# Side-chain preferences of a nanobody against a clostridial fibronectin type III domain-containing protein

The target is a fibronectin type III domain-containing protein from *Clostridium perfringens*.

Target sequence: AYINAIKVMNDDNVKDENIKIATNTLNQAALGLKENPLTTPPDVGDARVEAIGIESSTLMLRWTLVPDAASYNVYRVDNLTGEEILLTNTTSLYYRVSDLAPGVTYTFKVKAINKNGIEGALPSINVTTKFILDKERPSDVKN

Starting nanobody, numbered sequentially along the chain: DVQLQASGGGSVQAGGSLRLSCVASQNIGSDDYMGWYRQVPGSQRERVALILDDYIEYAGSVEGRFTISRDNAKNSIYLQMNNLKPEDSAVYYCRADVWGEYWGQGTQVTVSS

All structures and outcomes described here are computed, and no binding has been measured.

## The edges of the interface and the CDR2 contacts

The first step, E101T, replaces a CDR3 glutamate that forms a salt bridge with target K130. It is predicted to improve binding and becomes the baseline. The threonine finds no steady partner, but the nanobody shifts: its D31 and D32 gain salt bridges with target R62, while its Y37 and R95 lose contacts along target G53 to E55. The benefit may come from this repositioning.

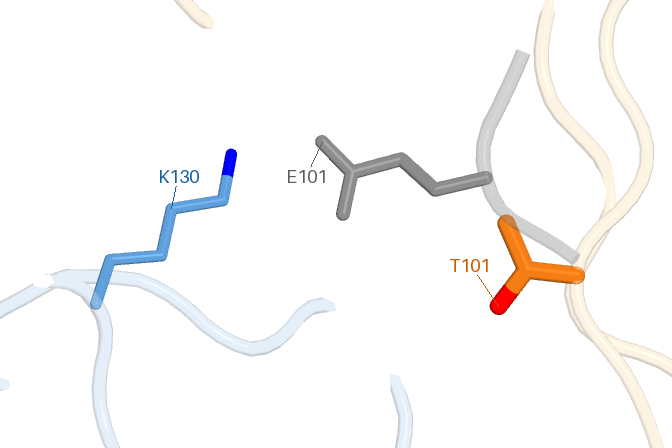
E101T near target K130, with the old side chain in gray, the new one in orange and target residues in blue. Dashes in these pictures mark polar contacts in a single prediction; the discussion ignores those that don't recur across predictions.

L50I alters a CDR2 leucine that rests against target M60. The mutation is predicted to be tolerated, without advantage, and the baseline stands. The nanobody adopts a different pose, in which the isoleucine only grazes target R96, so the leucine's contact seems dispensable.

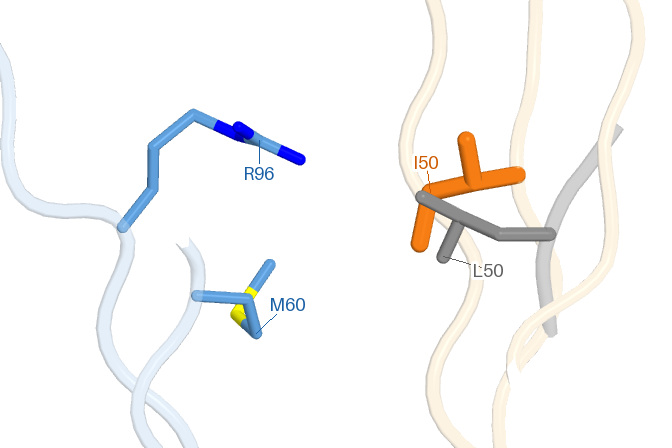
L50I with target M60 and R96.

The next step combines D31N, Y55K and G100M. Binder D31 has a salt bridge and a backbone hydrogen bond to target R62, Y55 lies against target M60, Y94 and R96 and hydrogen-bonds to the last, and the G100 backbone bonds to target E50. The set is expected to hurt and is dropped. In a shifted pose, N31 retains just the backbone bond, K55 packs only against target Y94, and M100 has no lasting contact. Lost charge pairing and lost aromatic surface could both contribute.

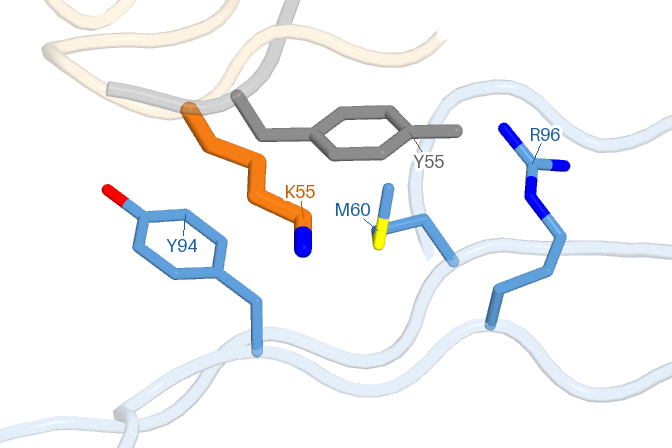
Y55K with target M60, Y94 and R96.

L52N changes the CDR2 leucine nestled among target I52, M60 and Y94. It is predicted to be severely damaging, and no reliable pose emerges. Asparagine is close to leucine in size but polar, which suggests that this patch needs a hydrophobic partner.

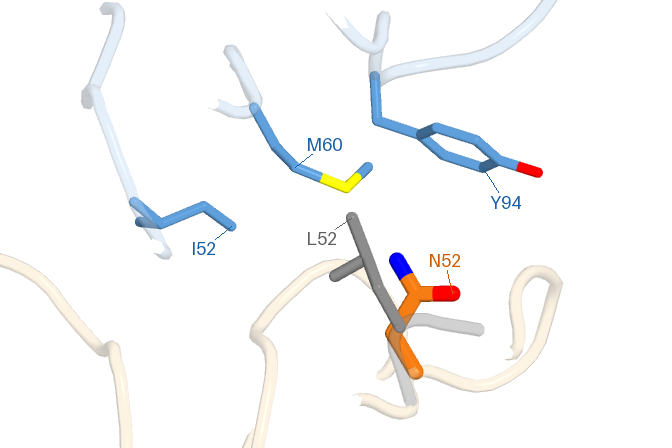
L52N laid onto the earlier pose, with target I52, M60 and Y94.

In CDR1, D32Y replaces an aspartate paired with target R62. The complex is predicted to be strongly destabilized. The nanobody docks differently, with the tyrosine against target L65 and L93. The bulky ring may favor this poorer arrangement, a possibility distinct from the simple loss of charge.

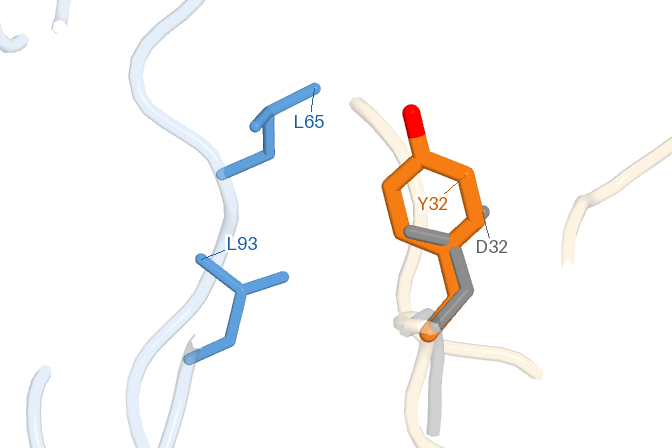
D32Y with target L65 and L93, the old binder laid onto the new pose.

D31R, L52I and D97E are introduced together. Binder D31 pairs with target R62, L52 occupies the hydrophobic patch, and D97 in CDR3 lies against target I52 while hydrogen-bonding to the backbone of target G53. Binding is predicted to be greatly impaired, and the model cannot place the nanobody with confidence. Repulsion between arginines, altered branching at 52 and an overlong acid at 97 are all plausible causes.

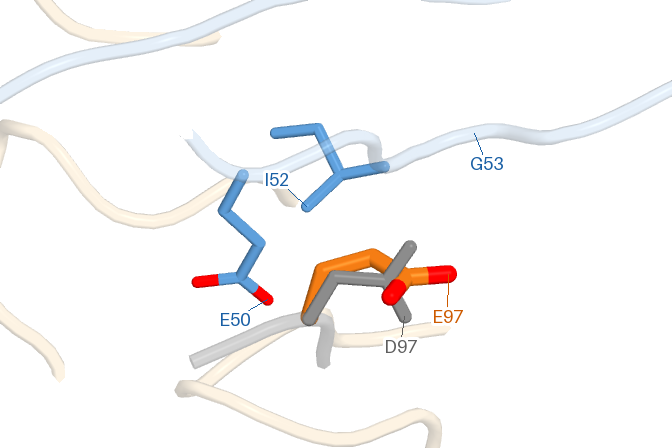
D97E with target E50, I52 and G53.

D54Y replaces a CDR2 aspartate that hydrogen-bonds to target Y94. This is expected to hurt badly. The new tyrosine makes no steady contact, and as the pose shifts, binder D31 loses its salt bridge with target R62. A short polar side chain here probably helps hold CDR2 in register.

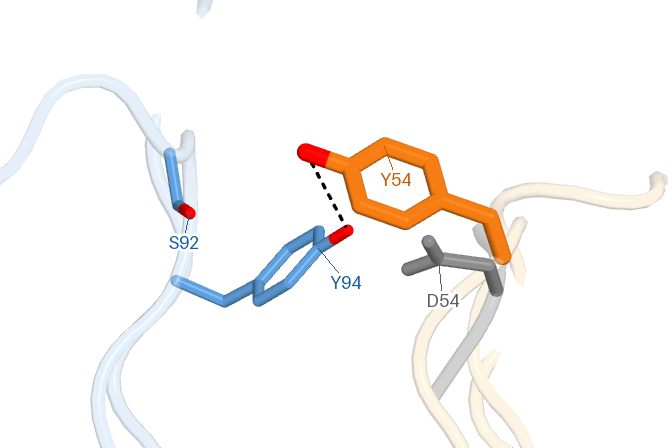
D54Y with target S92 and Y94.

## CDR3 and the target's strand surface

V98D concerns a CDR3 valine that only brushes target E50 and R62. It is predicted to be highly damaging and yields no dependable pose. The valine's faint contacts do not explain so large an effect, although an acid beside target E50 could be repelled, or could disturb the loop.

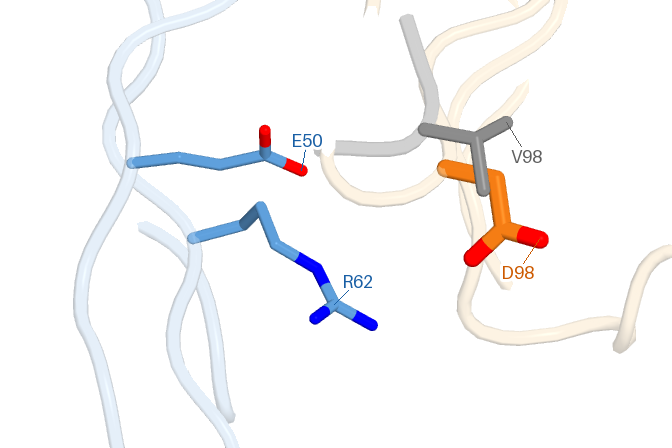
V98D with target E50 and R62.

The following step joins Y33W, L52Y and W99H. Binder Y33 covers target I52 and G53, and L52 sits against target I52, M60 and Y94. Binder W99 spreads over target R48, V49, E50, R62 and T64, with a backbone bond to E50. The trio is predicted to destabilize the complex severely, leaving its geometry uncertain. Larger rings at 33 and 52 may crowd the surface around target I52, though the smaller ring at 99 could also contribute.

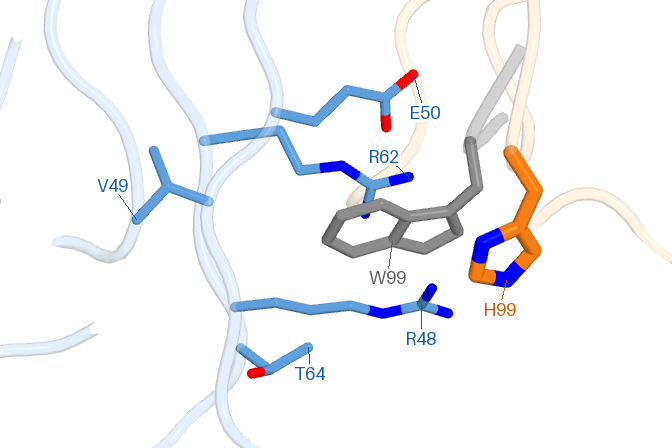
W99H laid onto the earlier pose, with target R48, V49, E50, R62 and T64.

L50I returns alongside L52M and T101E. In the baseline, binder L50 contacts target M60, L52 contacts target I52, M60 and Y94, and T101 has no steady partner. The combination is predicted to be advantageous and becomes the baseline. M52 lies against target I52, R62 and Y94, I50 makes only glancing contact, and E101 recovers its salt bridge with target K130. The pose shifts, letting binder Y33 hydrogen-bond to target R96 while D31 and D32 lose their salt bridges with target R62. Flexible methionine may suit this uneven surface, but its share of the gain is not isolated. Restoring E101 is evidently compatible with improvement in this context.

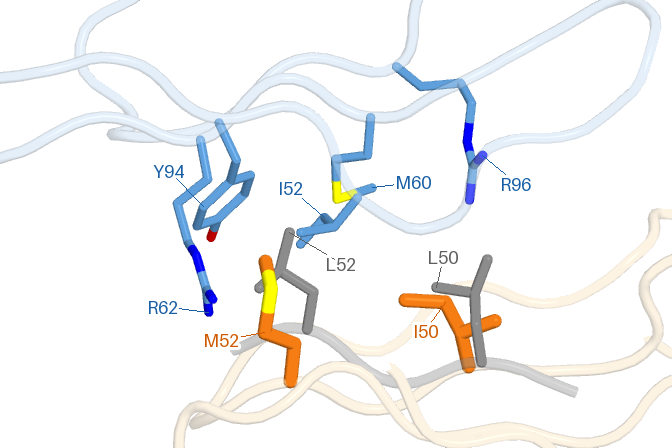
L52M and L50I with target I52, M60, R62, Y94 and R96.

## CDR1 and its neighbors

D31A, Y33W and Y55L form the next step. Binder D31 bonds to target R62 through its backbone, Y33 covers target I52 and G53 and bonds to target R96, and Y55 rests on target M60 and Y94. Together the mutations are predicted to impair binding sharply. A31 preserves the backbone bond, but W33 loses the bond to target R96 and L55 no longer reaches target Y94. Binder W99 gains packing on target R48 and V49, which apparently cannot compensate for losses such as these.

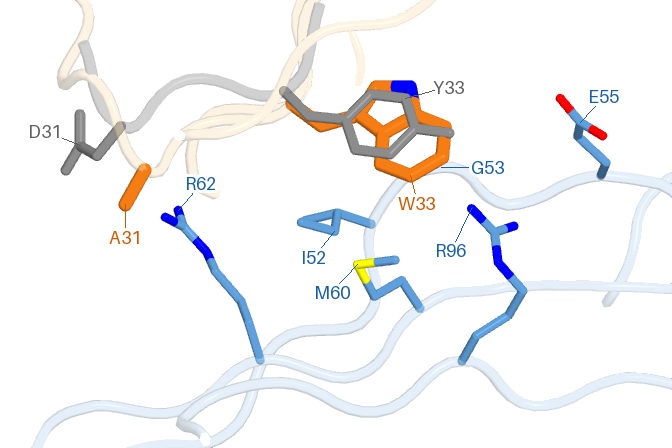
Y33W and D31A with target I52, G53, E55, M60, R62 and R96.

D32E lengthens an aspartate that now scarcely reaches target R62. It is predicted to be tolerated, with no clear gain, and is not kept. The glutamate forms a salt bridge with that arginine in a shifted pose. Such a pair may repay little more than the cost of desolvating and ordering it.

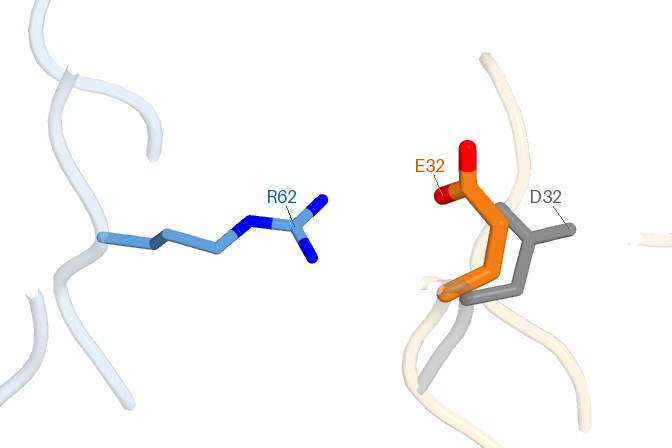
D32E with target R62.

D32T, V98Y and W99K replace that same marginal aspartate and two CDR3 residues that have no steady target contact in this baseline. The step is predicted to stabilize the complex, and all three mutations are carried forward. None of the new side chains engages the target consistently, but binder Y33 gains packing on target M60, and binder E57 on target R96. The effect is probably indirect, perhaps through loop conformation, and cannot be assigned to one mutation.

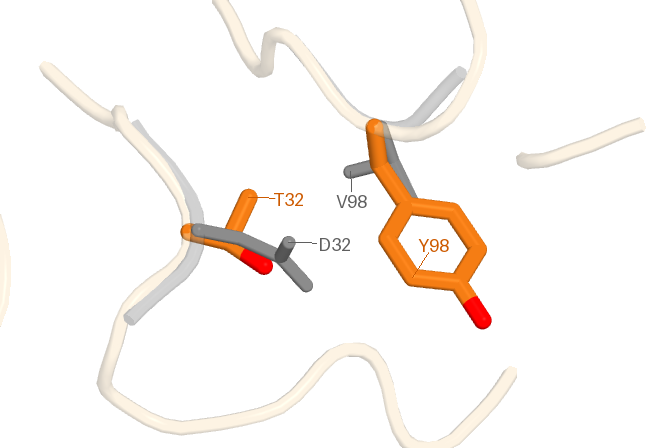
D32T and V98Y, with no target residue close enough to be drawn.

## The surface around target M60 and Y94

T32D, I50L and M52I are applied to the new baseline. Binder T32 has no steady partner, I50 skims target R96, and M52 fits against target M60, R62 and Y94. The set is expected to hurt greatly. All three new side chains make only faint contact, and binder Y33 loses both target M60 and its bond to target R96. The shorter, β-branched isoleucine at 52 may fill the space poorly.

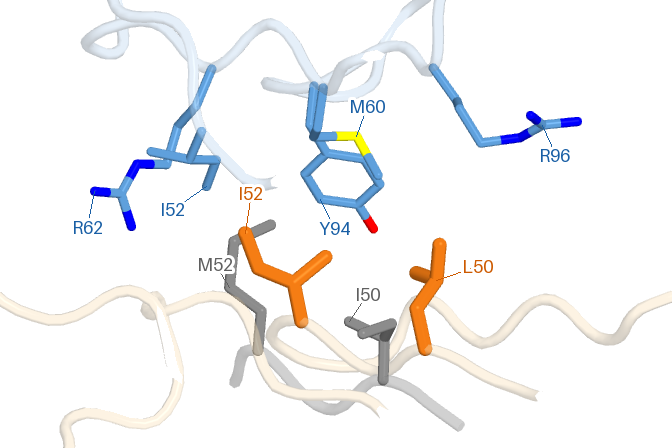
M52I and I50L with target I52, M60, R62, Y94 and R96.

The next step, I50L with M52L and Y98I, changes the same CDR2 pair, with its light touch on target R96 and packing on target M60, R62 and Y94, plus a tyrosine with no steady contact. It is predicted to be very damaging. L50 meets target M60, L52 meets target I52, R62 and Y94, and I98 remains unengaged, but the pose shifts and binder Y33 loses its bond to target R96. Both leucines served in earlier baselines, so their suitability may depend on context, or the change at 98 may be responsible.

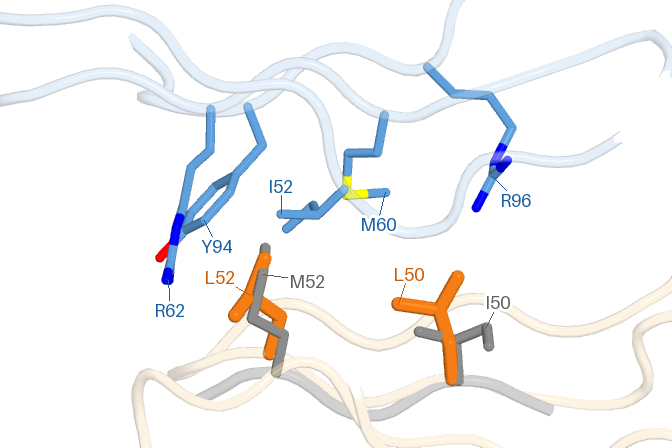
M52L and I50L with target I52, M60, R62, Y94 and R96.

Y33R, M52L and D97S are then tried. Binder Y33 spans target I52, G53, M60 and R96, M52 lies on target M60, R62 and Y94, and D97 touches target I52 and bonds to the backbone of target G53. Strong destabilization is predicted, with no trustworthy pose. An arginine at 33 could be repelled by target R96, and serine may be too short for the backbone bond.

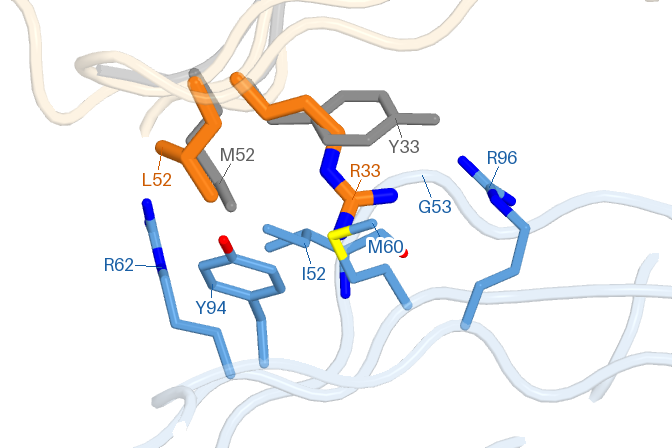
Y33R and M52L laid onto the earlier pose, with target I52, G53, M60, R62, Y94 and R96.

I50L, M52G and G100N replace the isoleucine near target R96, the methionine on target M60, R62 and Y94, and a glycine with no steady partner. Binding is predicted to be heavily impaired. L50 contacts the target only lightly, neither G52 nor N100 holds a contact, and in the shifted pose binder Y33 leaves target M60. Removing the side chain at 52 likely leaves a gap in the hydrophobic packing.

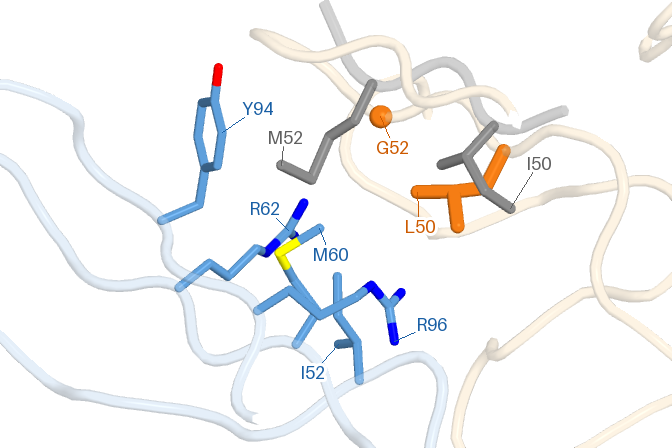
M52G and I50L with target I52, M60, R62, Y94 and R96.

Y55L, E57A and D97N alter the binder's tyrosine on target M60 and Y94, its glutamate paired with target R96, and its aspartate bonded to the backbone of target G53. The step is expected to hurt severely, and no credible pose is found. Aromatic packing, a salt bridge and a charged hydrogen-bond acceptor are removed at once, so their contributions cannot be separated.

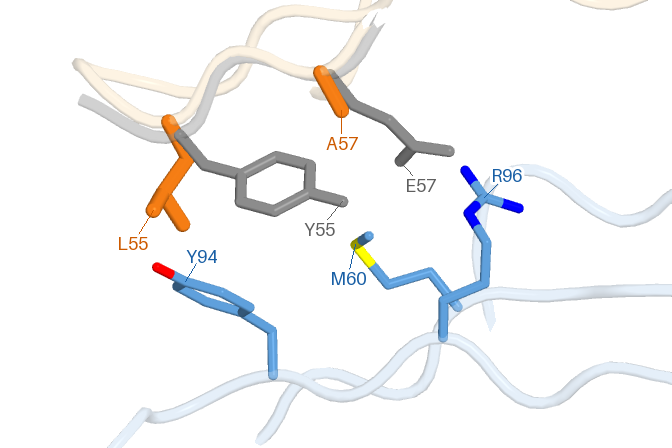
Y55L and E57A laid onto the earlier pose, with target M60, Y94 and R96.

## What the target asks of a binder

The best design carries D32T, L50I, L52M, V98Y and W99K, with E101 restored. It is predicted to bind far better than the starting nanobody, through a confidently modelled interface.

Final sequence: DVQLQASGGGSVQAGGSLRLSCVASQNIGSDTYMGWYRQVPGSQRERVAIIMDDYIEYAGSVEGRFTISRDNAKNSIYLQMNNLKPEDSAVYYCRADYKGEYWGQGTQVTVSS

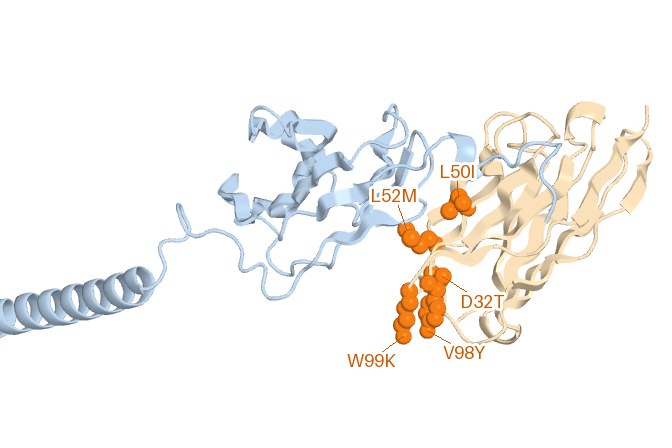
The final complex, with the target in pale blue, the binder in pale orange and side chains that differ from the start as orange spheres.

The predictions favor hydrophobic coverage of target I52, M60 and Y94, supplied by tyrosines at binder 33 and 55 and a flexible nonpolar residue at 52, methionine in the best design. Around this center, they favor keeping binder E57 and the Y33 hydroxyl for target R96, binder D97 and R95 for the backbone of target G53 and I54, and a short polar residue at binder 54. Much of this evidence comes from combined mutations. Framework Y37 and R47 engage target E55, and framework Q44 meets target I132, though none was varied.

Salt bridges to target R62 and K130 appear optional, while binder positions such as 32, 98 and 99 may act without touching the target. The predictions argue most directly against asparagine at binder 52, tyrosine at 32 or 54, and aspartate at 98. With less certainty, they also disfavor glycine, isoleucine or tyrosine at 52 and replacing the tyrosine at 33 or 55.